The binder covered a mostly helical face of the bacterial exodeoxyribonuclease 7 small subunit, along with two adjoining loops. That surface mixed hydrophobic patches with glutamines and charged side chains. The binder was an antibody Fv, and every structure and binding outcome described here was computed, with nothing measured in an assay.

Target sequence: MSEKKNEMTFEQAISSLEALVKTLESGELPLEDAMRQYEQGVKLAAYCSKKLNEAKLKIEELKQPHDEAGV

Starting Fv: VH: QVQLVQSGAEVKKPGASVKVSCKASGYTFTSFIMHWVRQAPGQGLEWMGWIIIFKGKTNYAQKVQGRVTMTADTSTSTAYMDLRSLRSDDTAVYYCARGPITLPMSVWGQGTTVTVSS VL: DIVMTQTPLSLSVTPGQPASISCKSSQSLLNPIGNTLLYWYLQKPGQPPQLLIYEASYRKSGVPDRFSGSGSGTDFTLKISRVEAEDVGIYYCMQNLGESLTFGQGTKVEIK

Binder residues are labelled heavy or light, and unlabelled residues belong to the target. Numbering runs sequentially along each chain rather than following an antibody scheme.

In the starting model, heavy CDR1 and CDR2 lay along E18, K22, T23 and E28, while heavy CDR3 reached between L20 and Q37. Light CDR2 met P30, D33 and R36, and light CDR1 spanned N6 to M8 and Q40 to Y47. Each variant was made from the best design so far, the incumbent, and compared with it. All carried several replacements, so explanations for individual residues are inferences.

## Variant 1: heavy 100, light 59

With heavy P100L and light R59S, the binder was predicted to bind less tightly. The leucine kept proline's contacts with T23 and L29 and also reached Q37. The serine gave up a faint contact with D33, and light E55 lost its hydrogen bond to Q40. The extra reach may have come at the cost of crowding.

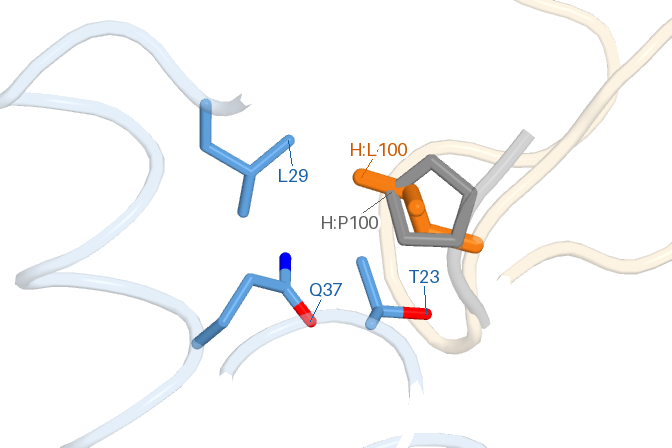
Heavy P100L beside T23, L29 and Q37, with the old side chain gray, the new one orange and target residues blue. Throughout, dashed lines are the polar contacts of just the one model drawn; the text follows the consensus of the predictions, so the two can differ.

## Variant 2: heavy 31 and 100

The heavy S31H and P100G replacements compromised predicted affinity. Histidine retained a backbone hydrogen bond to T23 and added packing against K22, E25 and S26. Glycine, however, left L29 and hardly reached T23, and heavy T102 lost its hydrogen bond to Q37. Trading a rigid ring for glycine may have loosened heavy CDR3.

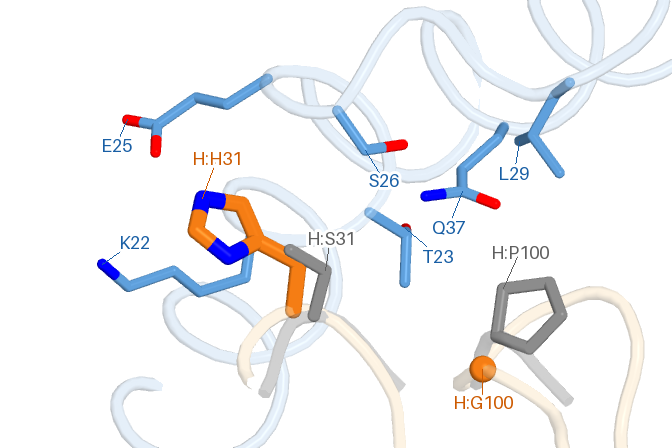
Heavy S31H and P100G with K22, T23, S26, L29 and Q37.

## Variant 3: heavy 28, 31 and 54

The binder was changed by heavy T28V, S31A and F54V, and what followed was a large predicted impairment. No reliable pose emerged, leaving only the old contacts as clues. Valine lacked the hydroxyl that heavy T28 could offer E28, and it had less surface than heavy F54 to lay against E18 and K22. Heavy S31 had bonded to T23 through the backbone.

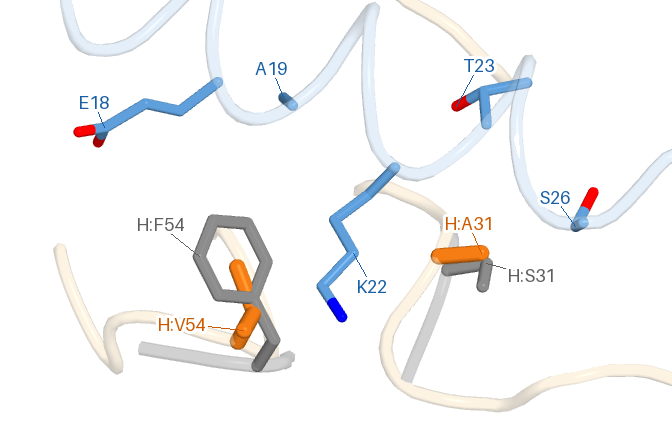
Heavy S31A and F54V with E18, K22, T23 and S26.

## Variant 4: heavy 54, light 61

As far as predicted binding went, heavy F54D with light S61I was severely detrimental. The complex could not be modelled with confidence. Aspartate put a negative charge where phenylalanine had rested on E18 and K22, possibly repelling the glutamate. Isoleucine removed the hydroxyl of a serine that had packed against P30 and hydrogen-bonded to D33.

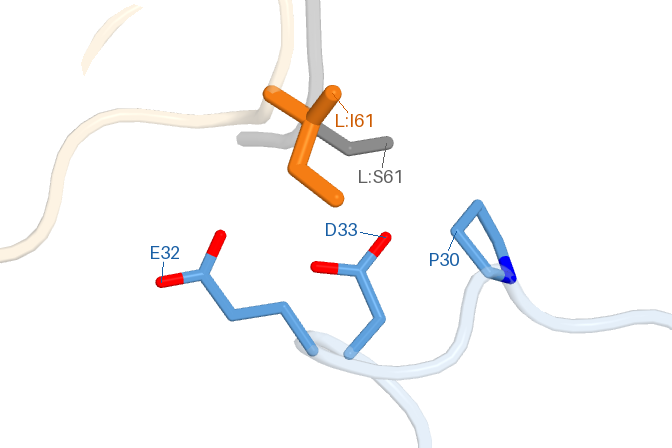
Light S61I near P30, E32 and D33.

## Variant 5: heavy 101, light 61

Once heavy I101V and light S61Y were made, the binder was expected to grip more tightly than the incumbent. Valine stayed on L20 and exchanged S16 for A19, a good match for a compact hydrophobic group. Tyrosine lost serine's hydrogen bond to D33 but remained against P30. Aromatic rings often stack well on proline, which may have helped here. Both replacements were carried forward.

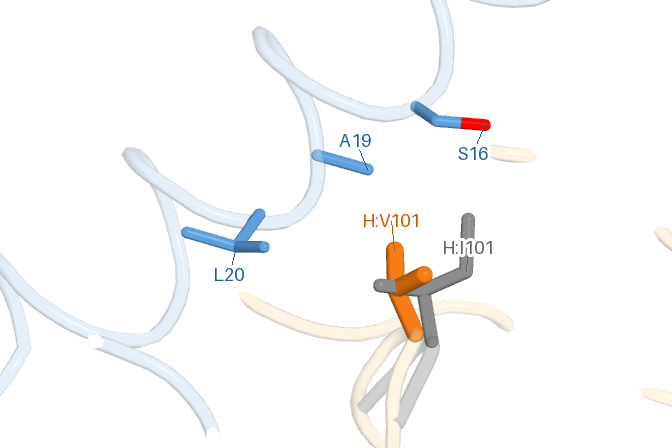
Heavy I101V beside S16, A19 and L20.

## Variant 6: heavy 100, light 33

With heavy P100K and light I33M, the modelled binding weakened. Lysine added Q37 and a salt bridge to D33, while methionine added M8 to the existing K43, L44 and Y47 contacts. Elsewhere, packing disappeared between heavy F32 and E28, heavy L103 and D33, and light N35 and Q40. Fitting in the longer side chains perhaps displaced their neighbours.

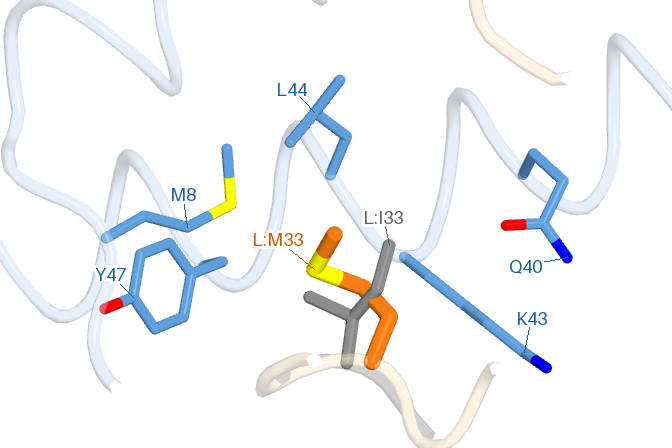
Light I33M among M8, K43, L44 and Y47.

## Variant 7: heavy 31, light 35

The heavy S31A and light N35A replacements boosted predicted affinity, and both joined the incumbent. Heavy A31 kept the backbone hydrogen bond to T23, which needed no serine hydroxyl. Light A35 lost asparagine's hydrogen bond and most of its packing with Q40, and light E55 also stopped bonding to Q40. These losses did not explain the gain, though burying fewer polar groups might have contributed.

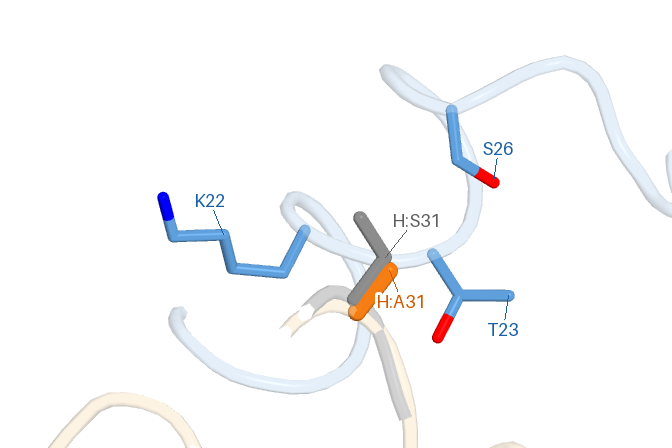
Heavy S31A next to K22, T23 and S26.

## Variant 8: heavy 31, light 54

Heavy A31W and light Y54K came next, and computed binding fell sharply, with no trustworthy pose. Light Y54, although a framework residue, had hydrogen-bonded to D33 and packed against both D33 and R36. Lysine removed that ring and risked repelling R36. Tryptophan may also have been too bulky where alanine had sat close to T23.

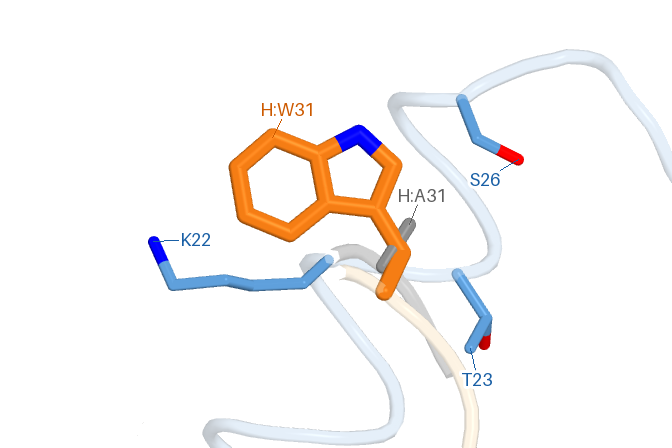
Heavy A31W with K22, T23 and S26.

## Variant 9: heavy 31, light 32

For predicted binding, heavy A31N with light P32D was strongly detrimental. Asparagine kept the T23 bond and added K22 and S26. Aspartate hydrogen-bonded to Y47 and the M8 backbone but gave up proline's packing against N6 and M8, and light L30 lost a backbone hydrogen bond to N6. The new bonds may not have repaid the cost of stripping water from a carboxylate.

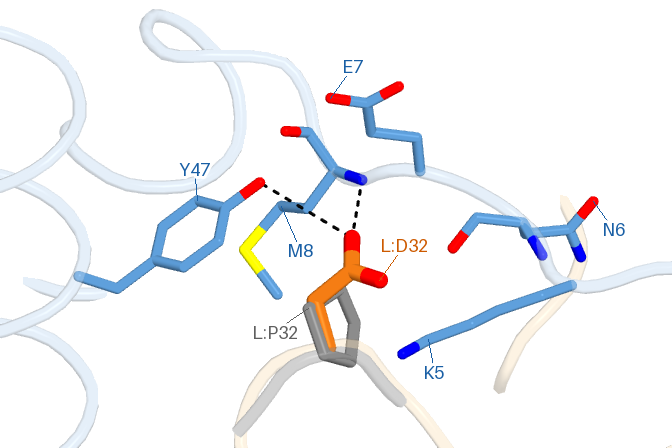
Light P32D beside N6, E7, M8 and Y47.

## Variant 10: heavy 100 and 103, light 60

Once heavy P100A, heavy L103I and light K60L were made, the predicted grip was tighter than the incumbent's. Alanine kept T23 and released L29, isoleucine stayed against D33, and light L60 only grazed D33, as lysine had. The new packing was elsewhere: heavy I52 on A19, heavy K57 on S15 and heavy V101 on S16. This suggested that the heavy chain had settled more closely onto that helix. All three replacements were kept.

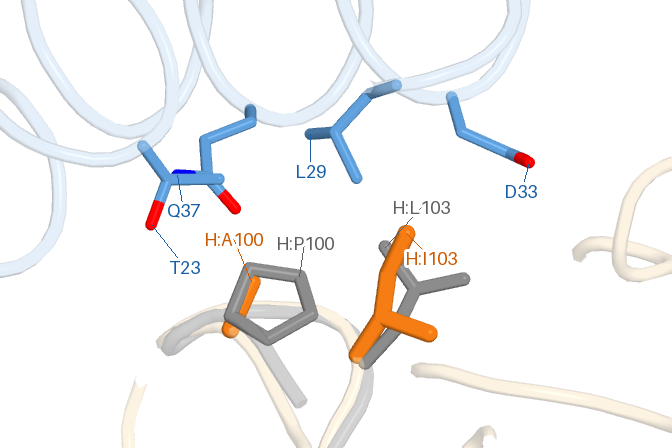
Heavy P100A and L103I with T23, L29, D33 and Q37.

## Variant 11: light 35 and 60

With light A35L and L60K, the binder appeared in the model to bind less tightly. Leucine restored packing against Q40, lysine remained at the margin of D33, and heavy F32 gained L29. However, heavy I33 left A19, heavy T102 lost its packing with Q37, and light Y61 lost a backbone hydrogen bond to D33. Filling the space beside Q40 may have shifted the wider fit.

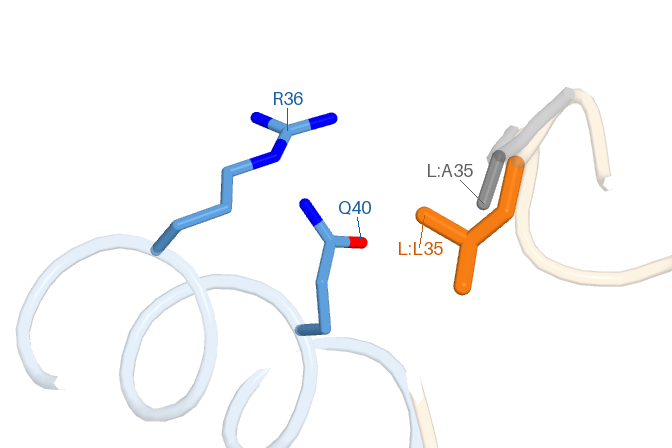
Light A35L near R36 and Q40.

## Variant 12: heavy 31, light 32

The heavy A31Y and light P32M replacements lowered predicted affinity. Tyrosine reached K22, E25 and S26 but kept only one of the two backbone hydrogen bonds that alanine now made with T23. Methionine held N6, E7 and Y47 but missed M8. The close fit of the smaller residues seemed to be worth more than added surface.

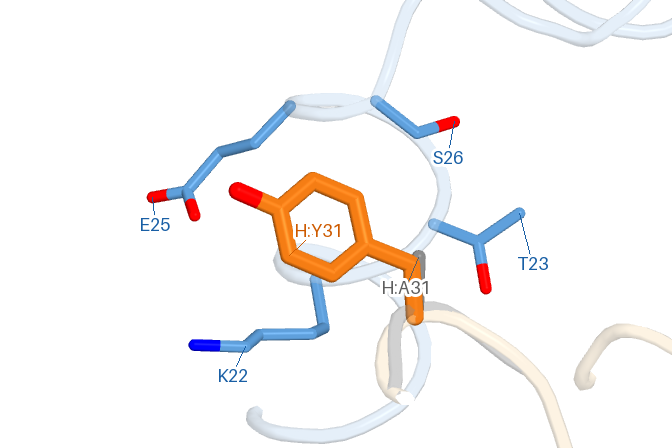
Heavy A31Y with K22, T23, E25 and S26.

## Variant 13: heavy 27, light 61

The binder was changed by heavy Y27L and light Y61K, with impairment as the predicted result. Heavy 27 only brushed E28 either way. Lysine kept the P30 and D33 contacts and formed a salt bridge with E32, while heavy R98 formed another with E28. These gains may have been outweighed by losing the tyrosine ring at P30, heavy T28's backbone bond to E28, and some packing at A19 and Q37.

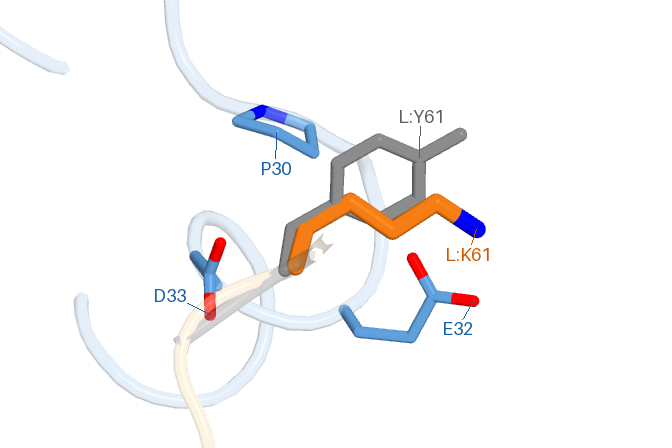
Light Y61K beside P30, E32 and D33.

## Variant 14: heavy 100 and 101, light 60

As far as computed binding went, heavy A100S, heavy V101I and light L60K were detrimental together. Serine added a hydrogen bond to Q37, isoleucine touched the same residues as valine, and light 60 still only skimmed D33. Heavy F32 gained L29, but heavy I33 lost packing with A19, as did heavy K57 with S15. Light Y61 lost its D33 bond, as in variant 11, hinting that light L60 helped position it.

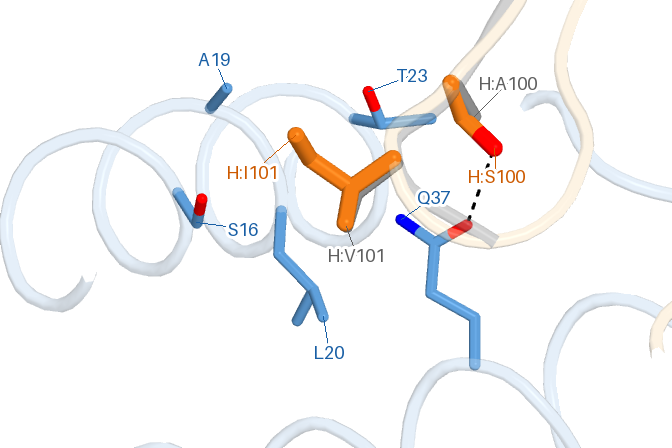
Heavy V101I and A100S with S16, A19, L20, T23 and Q37.

## Variant 15: heavy 32 and 54

Once heavy F32Y and F54K were made, the binder was expected to grip far more loosely than the incumbent, and its placement became uncertain. Tyrosine added a hydroxyl to a ring that had packed against T23 and E28. Lysine might have paired with E18, but it removed the aromatic face on E18 and K22. Along with variants 3 and 4, this implicated heavy F54 without isolating it.

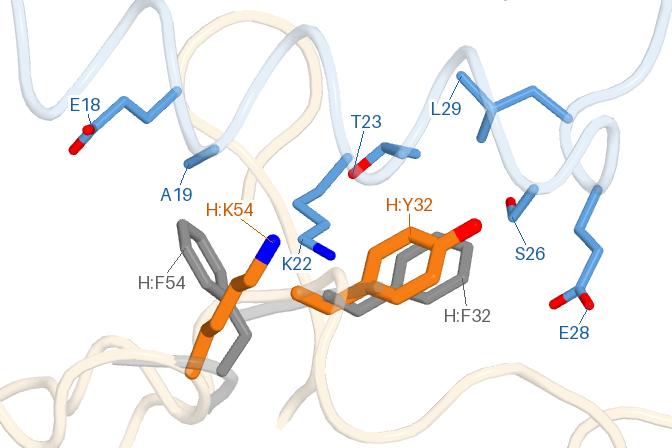
Heavy F32Y and F54K, laid onto the earlier design's pose, with E18, K22, T23 and E28.

## Variant 16: heavy 57, light 32

With heavy K57N and light P32Q, the binder was predicted to bind about as tightly, and the incumbent stayed. Asparagine largely withdrew from S15, losing lysine's hydrogen bond. Heavy I52 also left A19, and light E55 lost its salt bridge to R36. Glutamine may have compensated by keeping E7 and Y47 while its neutral amide bonded to the N6 and M8 backbone.

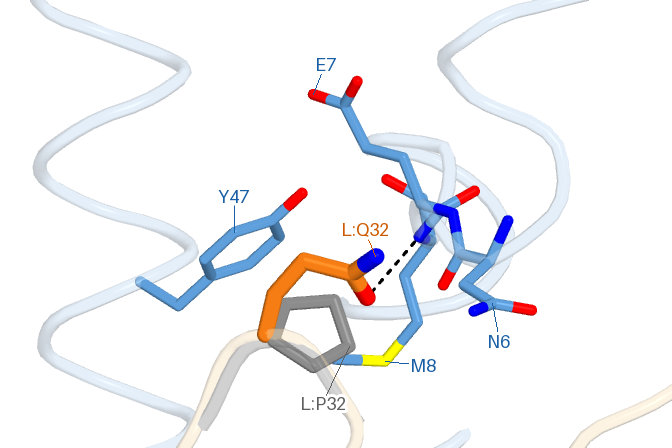
Light P32Q beside N6, E7, M8 and Y47.

## Variant 17: heavy 103, light 97

The heavy I103R and light L97N replacements compromised predicted affinity. Asparagine dropped a marginal N6 contact, while arginine added a salt bridge to the packing with D33. Around it, light Y54 lost its packing with D33, light Y61 its bond to D33, and heavy A100 its contact with T23. Despite new contacts at L29 and Q12, the long cation probably disturbed an already occupied site.

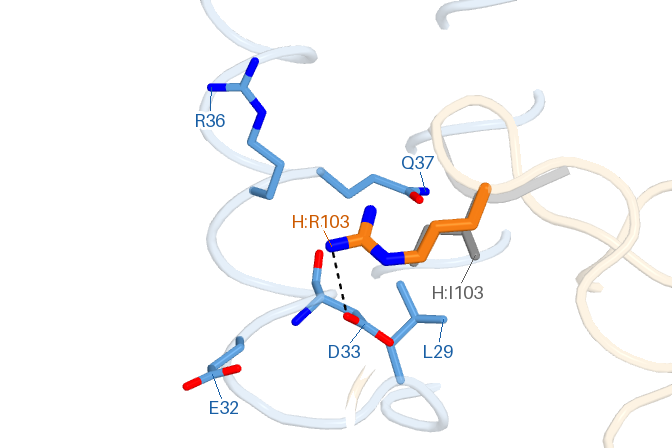
Heavy I103R among L29, E32, D33, R36 and Q37.

## Variant 18: heavy 103, light 32 and 55

The binder was changed by heavy I103K, light P32W and light E55S, and a large predicted impairment followed. Lysine gained a salt bridge to D33, but serine gave up the one to R36, and tryptophan kept E7, M8 and Y47 while losing N6. Light Y54 gained a hydrogen bond to R36 but stopped packing against D33. Heavy A100 left T23 and light Y61 left P30, suggesting a disturbance like that in variant 17.

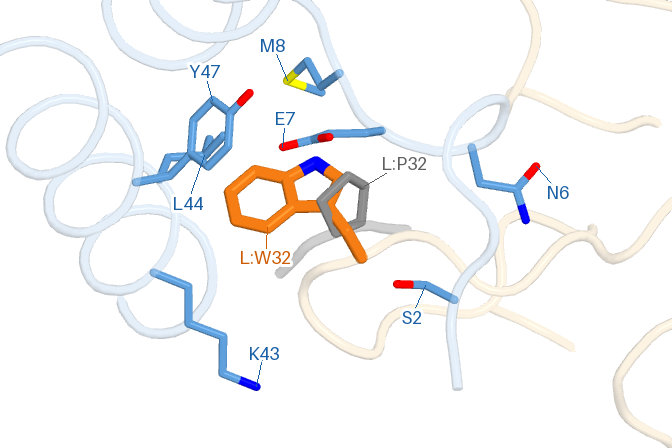
Light P32W with N6, E7, M8 and Y47.

## The resulting design

The best design was variant 10, predicted to bind far better than the start and modelled with a confident interface. It carried heavy S31A, P100A, I101V and L103I, plus light N35A, K60L and S61Y.

Final Fv: VH: QVQLVQSGAEVKKPGASVKVSCKASGYTFTAFIMHWVRQAPGQGLEWMGWIIIFKGKTNYAQKVQGRVTMTADTSTSTAYMDLRSLRSDDTAVYYCARGAVTIPMSVWGQGTTVTVSS VL: DIVMTQTPLSLSVTPGQPASISCKSSQSLLNPIGATLLYWYLQKPGQPPQLLIYEASYRLYGVPDRFSGSGSGTDFTLKISRVEAEDVGIYYCMQNLGESLTFGQGTKVEIK

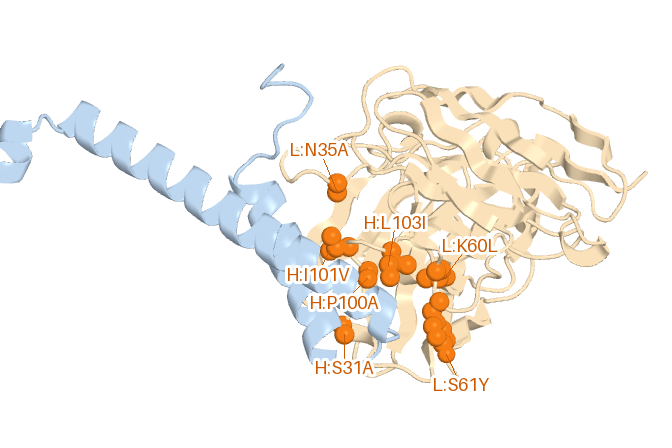
The final complex, with the target pale blue, the binder pale orange and side chains that differ from the start as orange spheres.

With the caveat that no replacement was tested alone, the predictions favored compact, nonpolar side chains where the Fv came closest to the helices. That meant alanine at heavy 31 and 100 by T23, valine at heavy 101 over A19 and L20, isoleucine at heavy 103, and alanine at light 35 beside Q40.

Around these they favored aromatic rings: heavy F54 on E18 and K22, heavy F32 on T23 and E28, light Y54 and Y58 at R36, and light Y61 on P30, with leucine next door at light 60. Light P32 and I33 covered the Y47 patch, where glutamine also seemed tolerable at light 32. The retained polar links included heavy T28 to E28, heavy K55 to E18, heavy T102 to Q37 and light E55 to R36.

The predictions argued against replacing heavy F54, enlarging heavy 31 or 100, putting an acid at light 32, or pushing long cations from heavy CDR3 toward D33. They generally favored preserving the close fit of the whole interface over adding a salt bridge at one spot.